# Side-chain edits in a nanobody against a DUF1292 protein

The surface covered by the binder was mostly helical, with an adjoining loop, and it mixed charged, polar and nonpolar side chains. It belonged to the target, a DUF1292 domain-containing protein from an unclassified Ammoniphilus. The binder was a nanobody of 119 residues. All structures and binding outcomes below were predicted by computer, not measured.

Target sequence: MLIAQKQYEKMAEGGSRRLFDFEGYRLLDAVDSEDHQSYILIDYDEDHFHSITLKEAYGLVAIYLSVQNGDVFEQTILDAIEQVIEKKTT

Starting nanobody: QVKLQESGGGLVQPGGSLRLSCASSVPVSSIFRIGWYRQAPGKQRELVAGILSKGTTGYADSVKGRFTISRDDAKNTVFLQMNSLTTEDTAVYYCNALLYLGDDFNFYWGQGTQVTVSS

Folding the sequences together gives this model.
């Protein structure tokens, strides 16, 4: 879900941890001031912030590690990120 | 559950060709990524070729120019055309599907098909 920069700032007030960086994208594990956890995907080229689910975040991390191990091609993580960003209403 | 069935393996002479198939229990158009892998005796499994839902393909350097991955949505099947085969291509070949369902990415493996290149 695309979120405003102000909303991102509130979600990360308690701190954040970088899970990975890849090709202008960053995935964060963030906490707000009430210790609620969120996963935030940052698109630095578009200056966009996306709140994503725990399952999506873990899935992207697993794909990223598979790219780093040579088990899938680099385009796989880029397309996976785009797939998560291009969310369908469910 | 997603099920993958490889076929088309067999015995072939060096310089020959084979076409492997990976049939899917779900529409291949709904699969985010399909990859072909191979494992030779005493070696680790290696990526051979991949095709993404948007049509982008990639190949390992060892097969580039000789192998072609493709998909046929009407047949619900992904193919690996293998040309100019050598004994170094002898392995069990596996297909693997990556799906994005219910906010979850999952990998599914086929059982494999044996390819033997021998004179």
């Amino acid at each position: 879900m695309l979120i405003a920069q102000k909303q991102y700032e509130k979600m990360a007030e308690g701190g954040s941890r970088r899970l990975f960086d890849f090709e202008g994208y960053r995935l964060l594990d963030a906490v707000d001031s009430e210790d609620h956890q969120s996963y935030i995907l940052i698109d630095y080229d578009e200056d966009h912030f996306h709140s994503i689910t725990l399952k999506e975040a873990y899935g992207l991390v697993a794909i990223y590690l598979s790219v780093q191990n040579g088990d899938v091609f680099e385009q796989t993580i880029l397309d996976a990120i785009e797939q998560v960003i291009e969310k369908k209403t469910t | 559950q997603v099920k993958l069935q490889e076929s088309g393996g067999g015995l072939v002479q060096p310089g020959g060709s084979l076409r492997l198939s990976c049939a899917s229990s779900v529409p291949v158009s709904s699969i985010f990524r399909i990859g072909w892998y191979r494992q030779a005796p005493g070696k680790q499994r290696e990526l051979v070729a991949g095709i993404l839902s948007k049509g982008t393909t990639g190949y390992a350097d060892s097969v580039k120019g000789r192998f072609t991955i493709s998909r046929d949505d009407a047949k619900n099947t992904v193919f690996l055309q293998m040309n100019s085969l050598t004994t170094e291509d002898t392995a069990v070949y596996y297909c693997n599907a990556l799906l994005y369902l219910g906010d979850d990415f999952n990998f599914y493996w086929g059982q494999g098909t044996q390819v033997t290149v021998s004179s």

Residues are numbered sequentially along each chain, not by an antibody scheme. Each variant made one edit to the nanobody and was compared with the best design so far, initially the starting sequence.

## 1. L52->R

The binder's L52, in CDR2, lay against the target's Q75, T76 and D79. L52->R was predicted to be strongly unfavorable for binding.

The model could not place this variant reliably on the target. Arginine might seem a natural partner for D79, but its long, charged side chain may have been hard to accommodate near the binder's own R33 and K54.

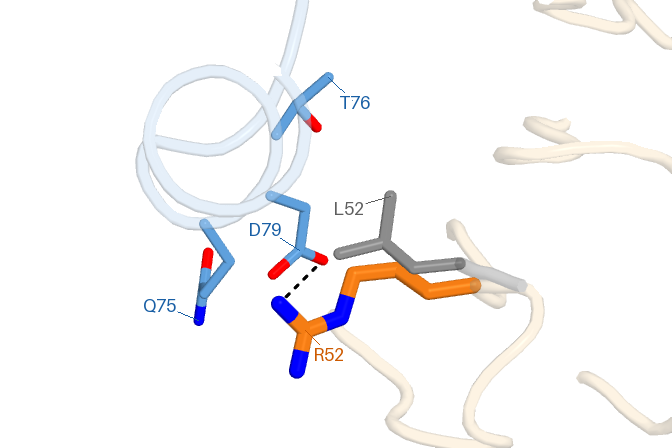
L52->R beside the target's Q75, T76 and D79, with the old side chain in gray, the new one in orange and target residues in blue. The close-ups each come from a single predicted structure, whose polar contacts are dashed; the text counts only contacts that most of the models share.

## 2. D103->G

In CDR3, D103 touched the target's E56 and shared a backbone-to-backbone hydrogen bond with it, although this brought two negative charges close together. Set against the best design so far, the D103->G variant was predicted to bind more weakly.

Glycine only grazed the target's K55 and E56. Removing the repulsion apparently did not repay the lost contact, perhaps because a more flexible loop held the backbone hydrogen bond poorly.

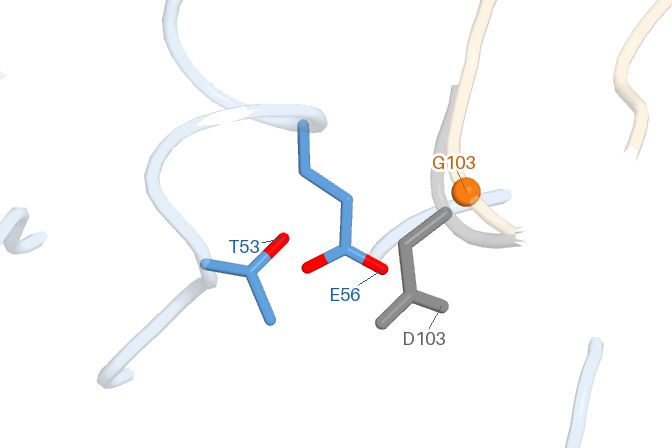
D103->G with the target's T53 and E56.

## 3. D104->W

The next CDR3 residue, D104, rested against the target's K55. For the D104->W variant, the expected binding was weaker than that of the best design so far.

Tryptophan still touched K55 but found no other partner. The edit probably gave up a general attraction between opposite charges and gained little from the large ring.

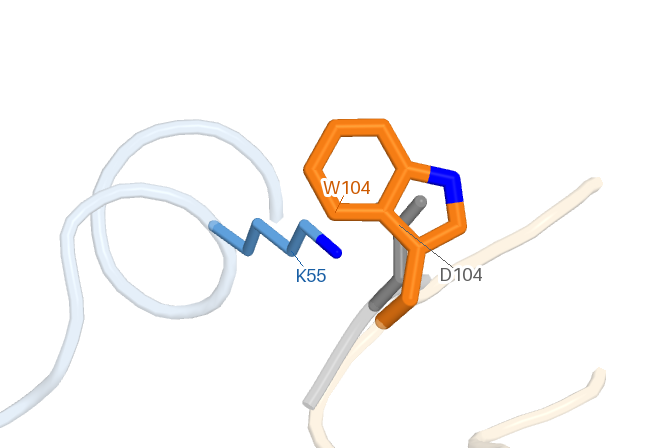
D104->W beside the target's K55.

## 4. L52->F

Here an aromatic ring replaced the leucine that met the target's Q75, T76 and D79. With L52->F, the model suggested, the binder may well hold the target about as before.

Phenylalanine kept Q75 and T76 but lost D79, while the binder's Y100 picked up the target's K87. The position evidently had room for a ring without profiting from it. The leucine stayed.

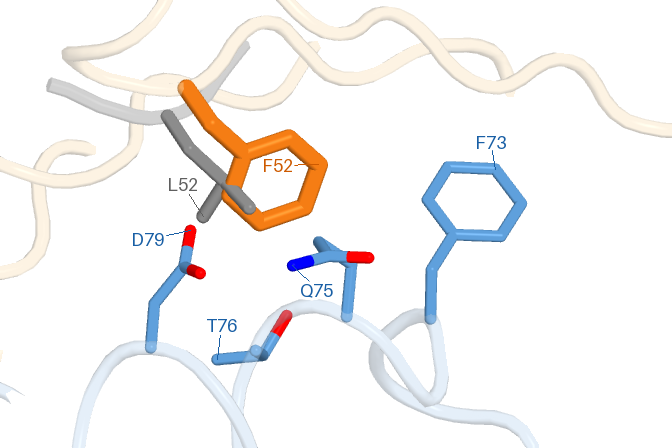
L52->F with the target's F73, Q75, T76 and D79.

## 5. F32->K

F32, in CDR1, sat against the target's D79 and A80. The computed effect of F32->K on binding was highly unfavorable.

No dependable bound structure emerged. Although D79 offered an opposite charge, covering A80 probably called for a nonpolar side chain, and a partly buried lysine pays heavily for shedding water.

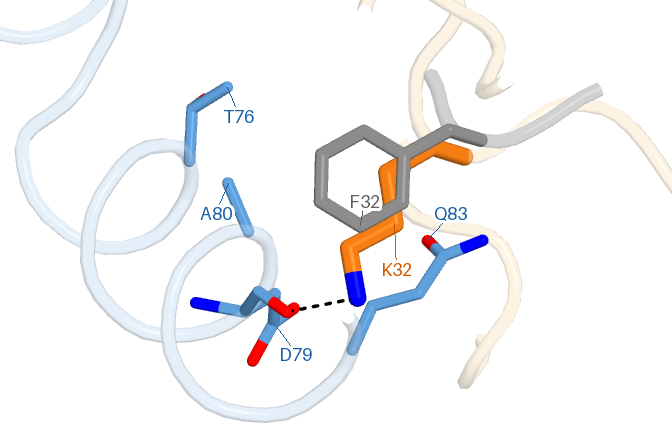
F32->K with the target's T76, D79, A80 and Q83.

## 6. K54->H

The binder's K54, in CDR2, formed a salt bridge with the target's E82. Compared with the best design so far, K54->H gave weaker predicted binding.

The variant's position on the target was uncertain. Histidine is shorter than lysine and mostly uncharged at neutral pH, so it was unlikely to sustain the salt bridge.

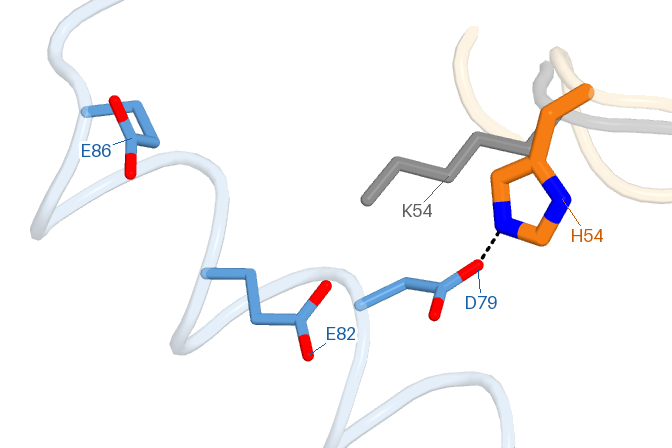
K54->H near the target's D79, E82 and E86.

## 7. Y100->D

Y100, in CDR3, hydrogen-bonded to the target's E56 and lay against E56, Q83 and V84. For Y100->D, binding was expected to be far weaker than in the best design so far.

The model settled on no trustworthy arrangement. Aspartate removed the ring and would have put a negative charge near E56, and either change could have been costly.

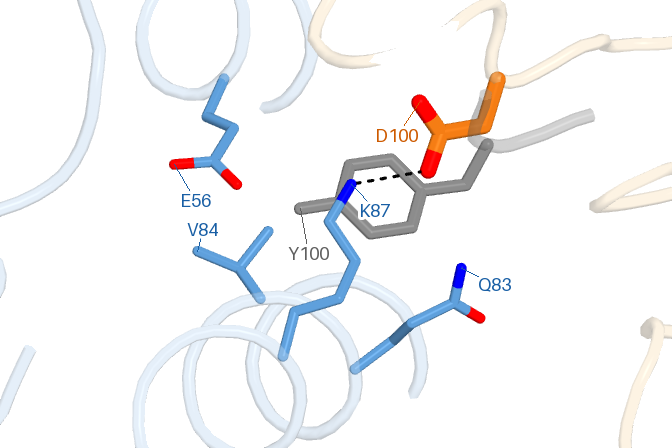
Y100->D with the target's E56, Q83, V84 and K87.

## 8. Y100->T

Threonine, small and neutral with a hydroxyl of its own, replaced the tyrosine that spanned the target's E56, Q83 and V84. With Y100->T, the binder was predicted to hold the target much less tightly.

Again the complex could not be modelled with confidence. Added charge therefore could not be the whole problem at this position. Threonine probably lacked the reach to hydrogen-bond with E56 while covering V84.

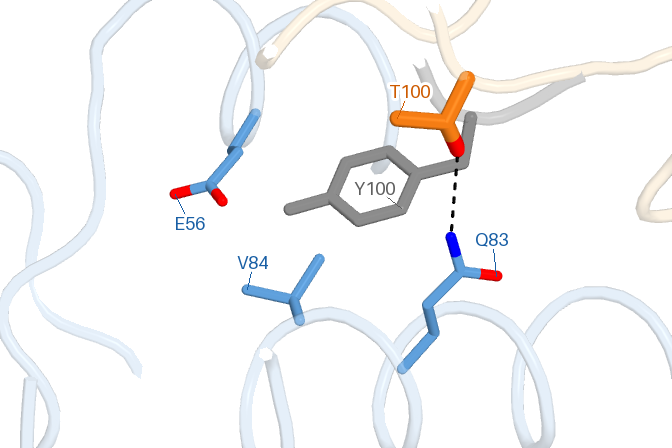
Y100->T with the target's E56, Q83 and V84.

## 9. D104->Y

Tyrosine took the place of the aspartate that touched the target's K55. D104->Y came out as unfavorable for predicted binding.

The ring kept the K55 contact. The binder's Y100 gained a contact with the target's K88 and a backbone hydrogen bond with T90, while the binder's D103 reached K55 and escaped the repulsion from E56. These apparent gains did not explain the result. As with tryptophan, losing the negative charge near K55 may have mattered more.

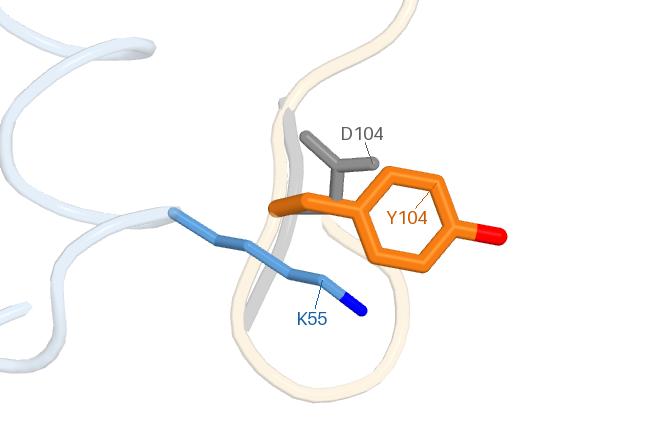
D104->Y beside the target's K55.

## 10. L98->W

L98, in CDR3, made a nonpolar contact with the target's I63. Relative to the best design so far, the L98->W variant was computed to bind far more weakly.

No reliable docking was found. Tryptophan is also hydrophobic but much larger, so it plausibly overfilled the space beside I63.

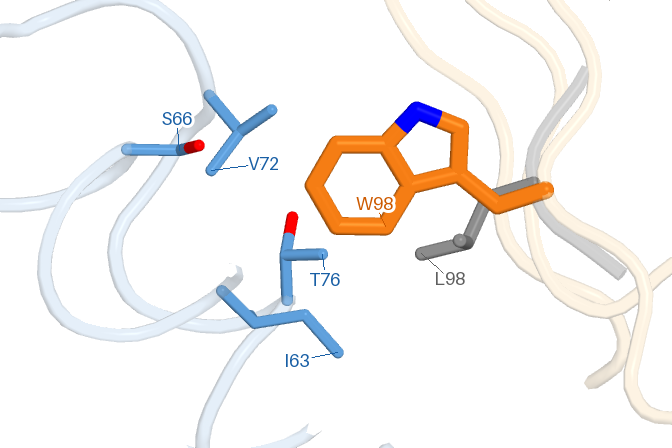
L98->W with the target's I63, S66, V72 and T76.

## 11. R33->K

R33, in CDR1, touched the target's V72 and T76. For R33->K, the expectation was weaker binding than in the best design so far.

Lysine kept the charge and the V72 contact but lost T76. Arginine's longer side chain and flat tip may have fitted better, though one lost contact is thin evidence.

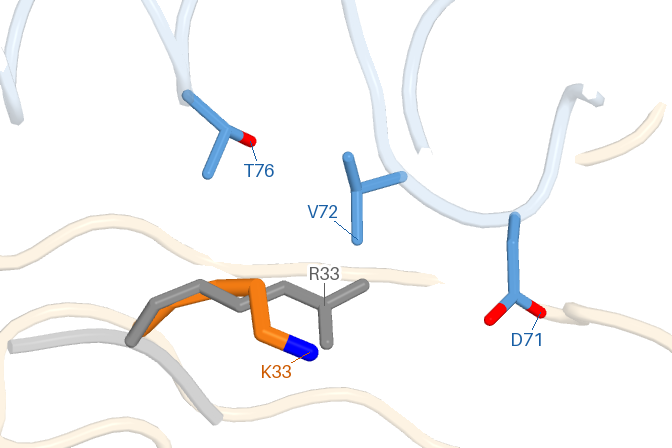
R33->K with the target's D71, V72 and T76.

## 12. K54->N

A short, neutral amide replaced the lysine paired with the target's E82. With K54->N, the binder would be expected to grip the target much less firmly.

As with histidine, the binding mode was left unresolved. Together, the two variants suggested that polarity alone was insufficient here, and that E82 needed a positive charge on a long side chain.

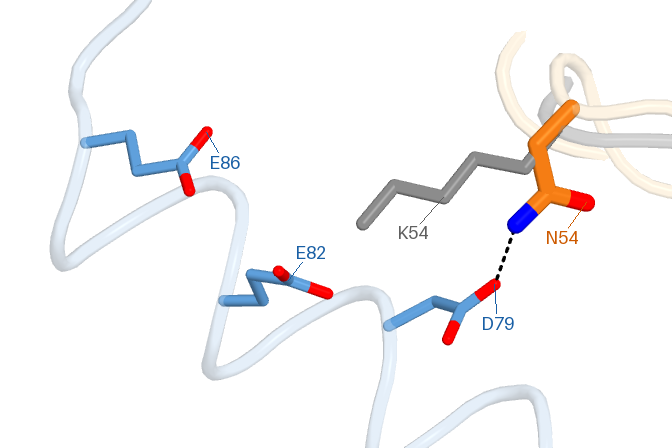
K54->N near the target's D79, E82 and E86.

## 13. D104->E

This edit lengthened the acidic side chain touching the target's K55 by one methylene group. The prediction for D104->E was favorable, and the variant became the best design so far.

Glutamate kept the contact and added a salt bridge with K55. Unlike the two aromatic replacements it preserved the charge, and its extra length probably brought that charge within pairing distance. E104 was carried forward.

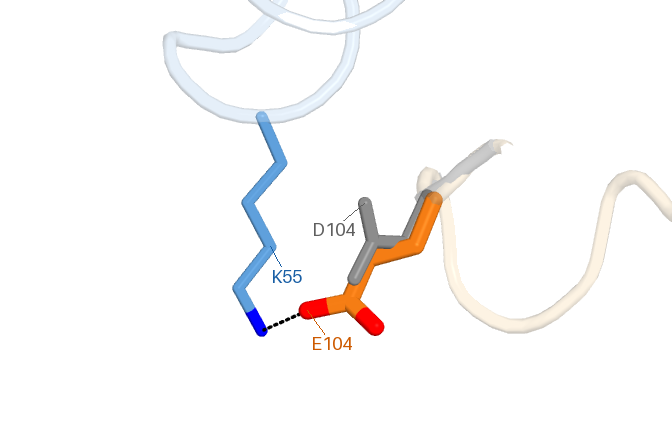
D104->E beside the target's K55.

## 14. F105->Y

F105, in CDR3, nestled among the target's G59, I63, A80 and V84. Against the best design so far, now carrying E104, the F105->Y variant was predicted to bind much more weakly.

Tyrosine kept those contacts and even hydrogen-bonded to the backbone of A80. In such a nonpolar pocket, burying and making room for a hydroxyl probably cost more than the bond returned.

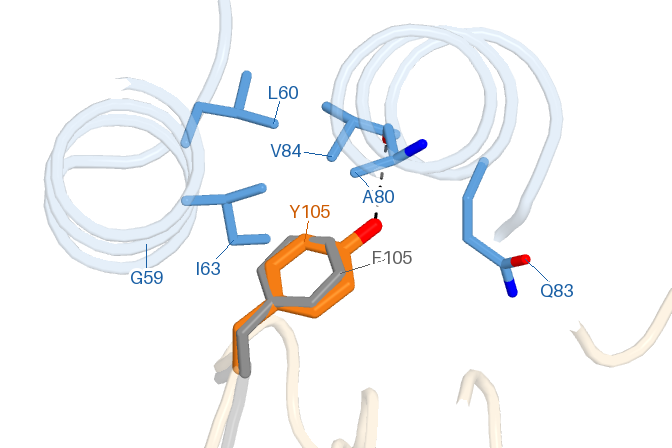
F105->Y among the target's G59, L60, I63, A80, Q83 and V84.

## 15. F32->L

Leucine replaced the CDR1 phenylalanine lying on the target's D79 and A80. For F32->L, binding was expected to be stronger than in the best design so far.

Leucine kept both contacts and added the target's Q83, while the binder's R33 shifted from the target's V72 to T76. Unlike lysine, leucine left the position nonpolar, and its branched shape may have fitted the helix better than a flat ring. L32 was carried forward with E104.

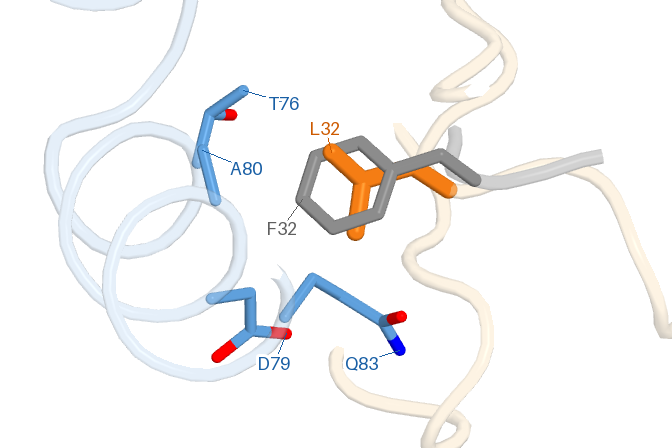
F32->L with the target's T76, D79, A80 and Q83.

## 16. Y100->W

By this stage Y100 hydrogen-bonded to the target's E56 and touched E56, Q83, V84 and K87. With Y100->W, the modelled binder held the target far less tightly.

Tryptophan touched only E56, without the hydrogen bond. The binder's D103 also lost its contact and backbone bond with E56, and E104 lost its salt bridge to the target's K55. The larger ring seemed to displace this stretch of CDR3, so aromatic character alone could not stand in for tyrosine.

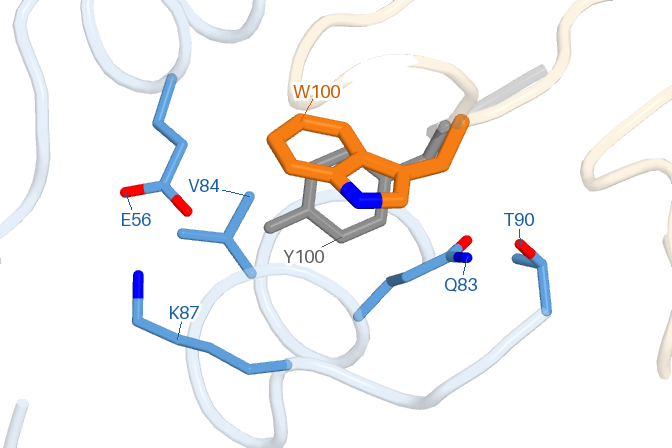
Y100->W with the target's E56, Q83, V84, K87 and T90.

## 17. L52->N

In the best design so far, L52 touched the target's Q75 and T76. L52->N was computed to favor binding.

Asparagine instead contacted the target's D79 and hydrogen-bonded to it. The binder's T56 gained the target's Q75, and the binder's F107 gained I63 and V72, while R33 lost T76. A compact, neutral donor may have suited D79 better than long, charged arginine or the nonpolar residues, although the surrounding shifts could also have helped. N52 joined L32 and E104 in the best design so far.

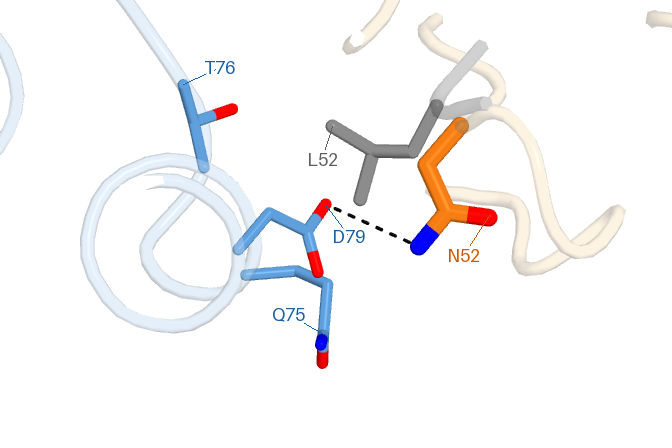
L52->N with the target's Q75, T76 and D79.

## 18. D103->G

This edit returned in a changed setting, where D103 touched the target's E56 but no longer showed the backbone hydrogen bond. The D103->G variant and the best design so far were predicted to bind about equally.

Glycine made only glancing contact with the target's T53, K55 and E56. The same edit had hurt in variant 2, but now there may have been less to lose, or E104 may have steadied the loop. The aspartate was retained.

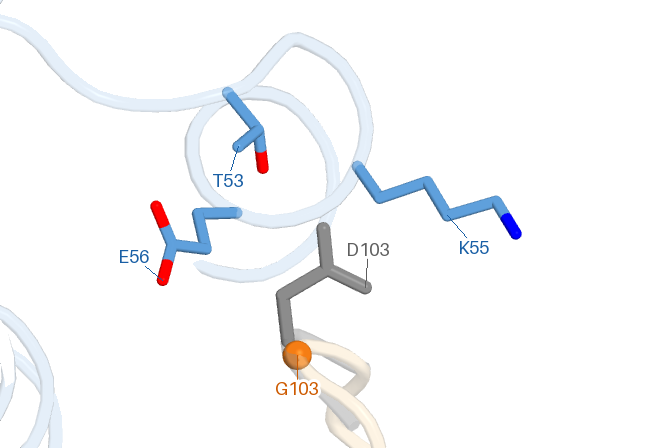
D103->G with the target's T53, K55 and E56.

## 19. L99->D

L99, in CDR3, had no consistent contact with the target. For L99->D, the expected binding was on par with that of the best design so far.

Aspartate found no lasting partner either, and the binder's F107 lost its contact with the target's I63. Lying outside the interface probably let this position tolerate a charge. The edit was not kept.

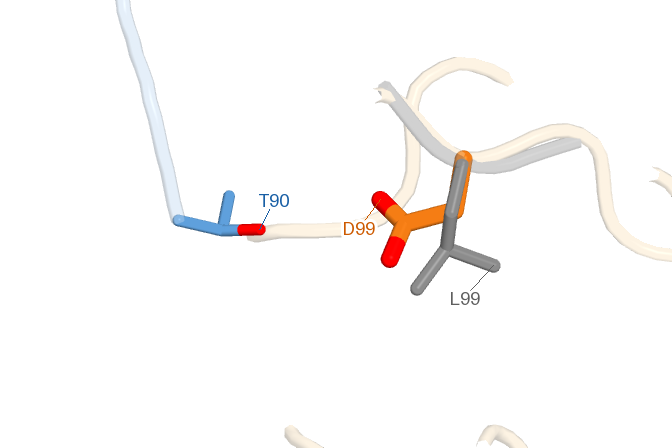
L99->D with the target's T90.

## The resulting design

The best design overall was variant 17, which combined F32->L, L52->N and D104->E. Its interface was modelled with confidence, and its predicted binding was far stronger than that of the starting nanobody.

Final sequence: QVKLQESGGGLVQPGGSLRLSCASSVPVSSILRIGWYRQAPGKQRELVAGINSKGTTGYADSVKGRFTISRDDAKNTVFLQMNSLTTEDTAVYYCNALLYLGDEFNFYWGQGTQVTVSS

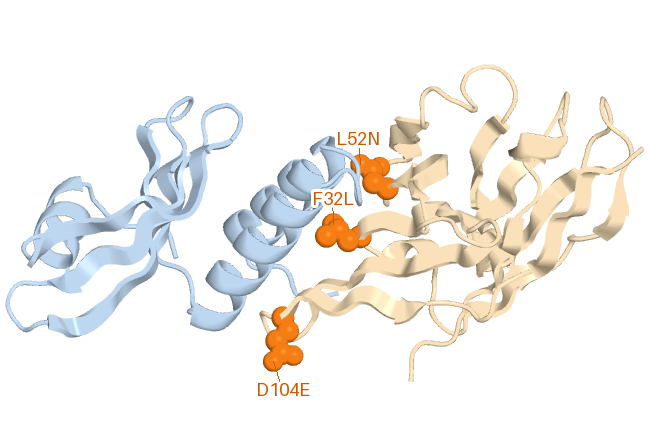
The whole final complex, with the target in pale blue, the binder in pale orange and side chains that differ from the start as orange spheres.

## What this target wants from a binder

The predictions favored a closely fitted nonpolar core. The binder's F105 filled the patch formed by the target's G59, L60, I63, A80 and V84, with L98 against I63 and a leucine at position 32 over D79, A80 and Q83. Position 100 favored tyrosine over every alternative tried, probably because it could both hydrogen-bond to the target's E56 and cover Q83 and V84.

Around that core, they favored polar partners of the right length: the binder's K54 for the target's E82, E104 for K55, and N52 for D79. The framework residues Y37 and L47 met the target's D71 to F73 loop, and the binder's F107 touched I63 and V72, but none of these was tested by an edit.

The predictions argued against a hydroxyl at binder position 105, tryptophan at 98, lysine at 32, arginine at 52, aromatic rings at 104 and loss of the charge at 54. Arginine was preferred to lysine at 33 in the starting design, though it had no steady target contact by the end. Position 99 tolerated aspartate, and position 103 tolerated glycine only in the later design.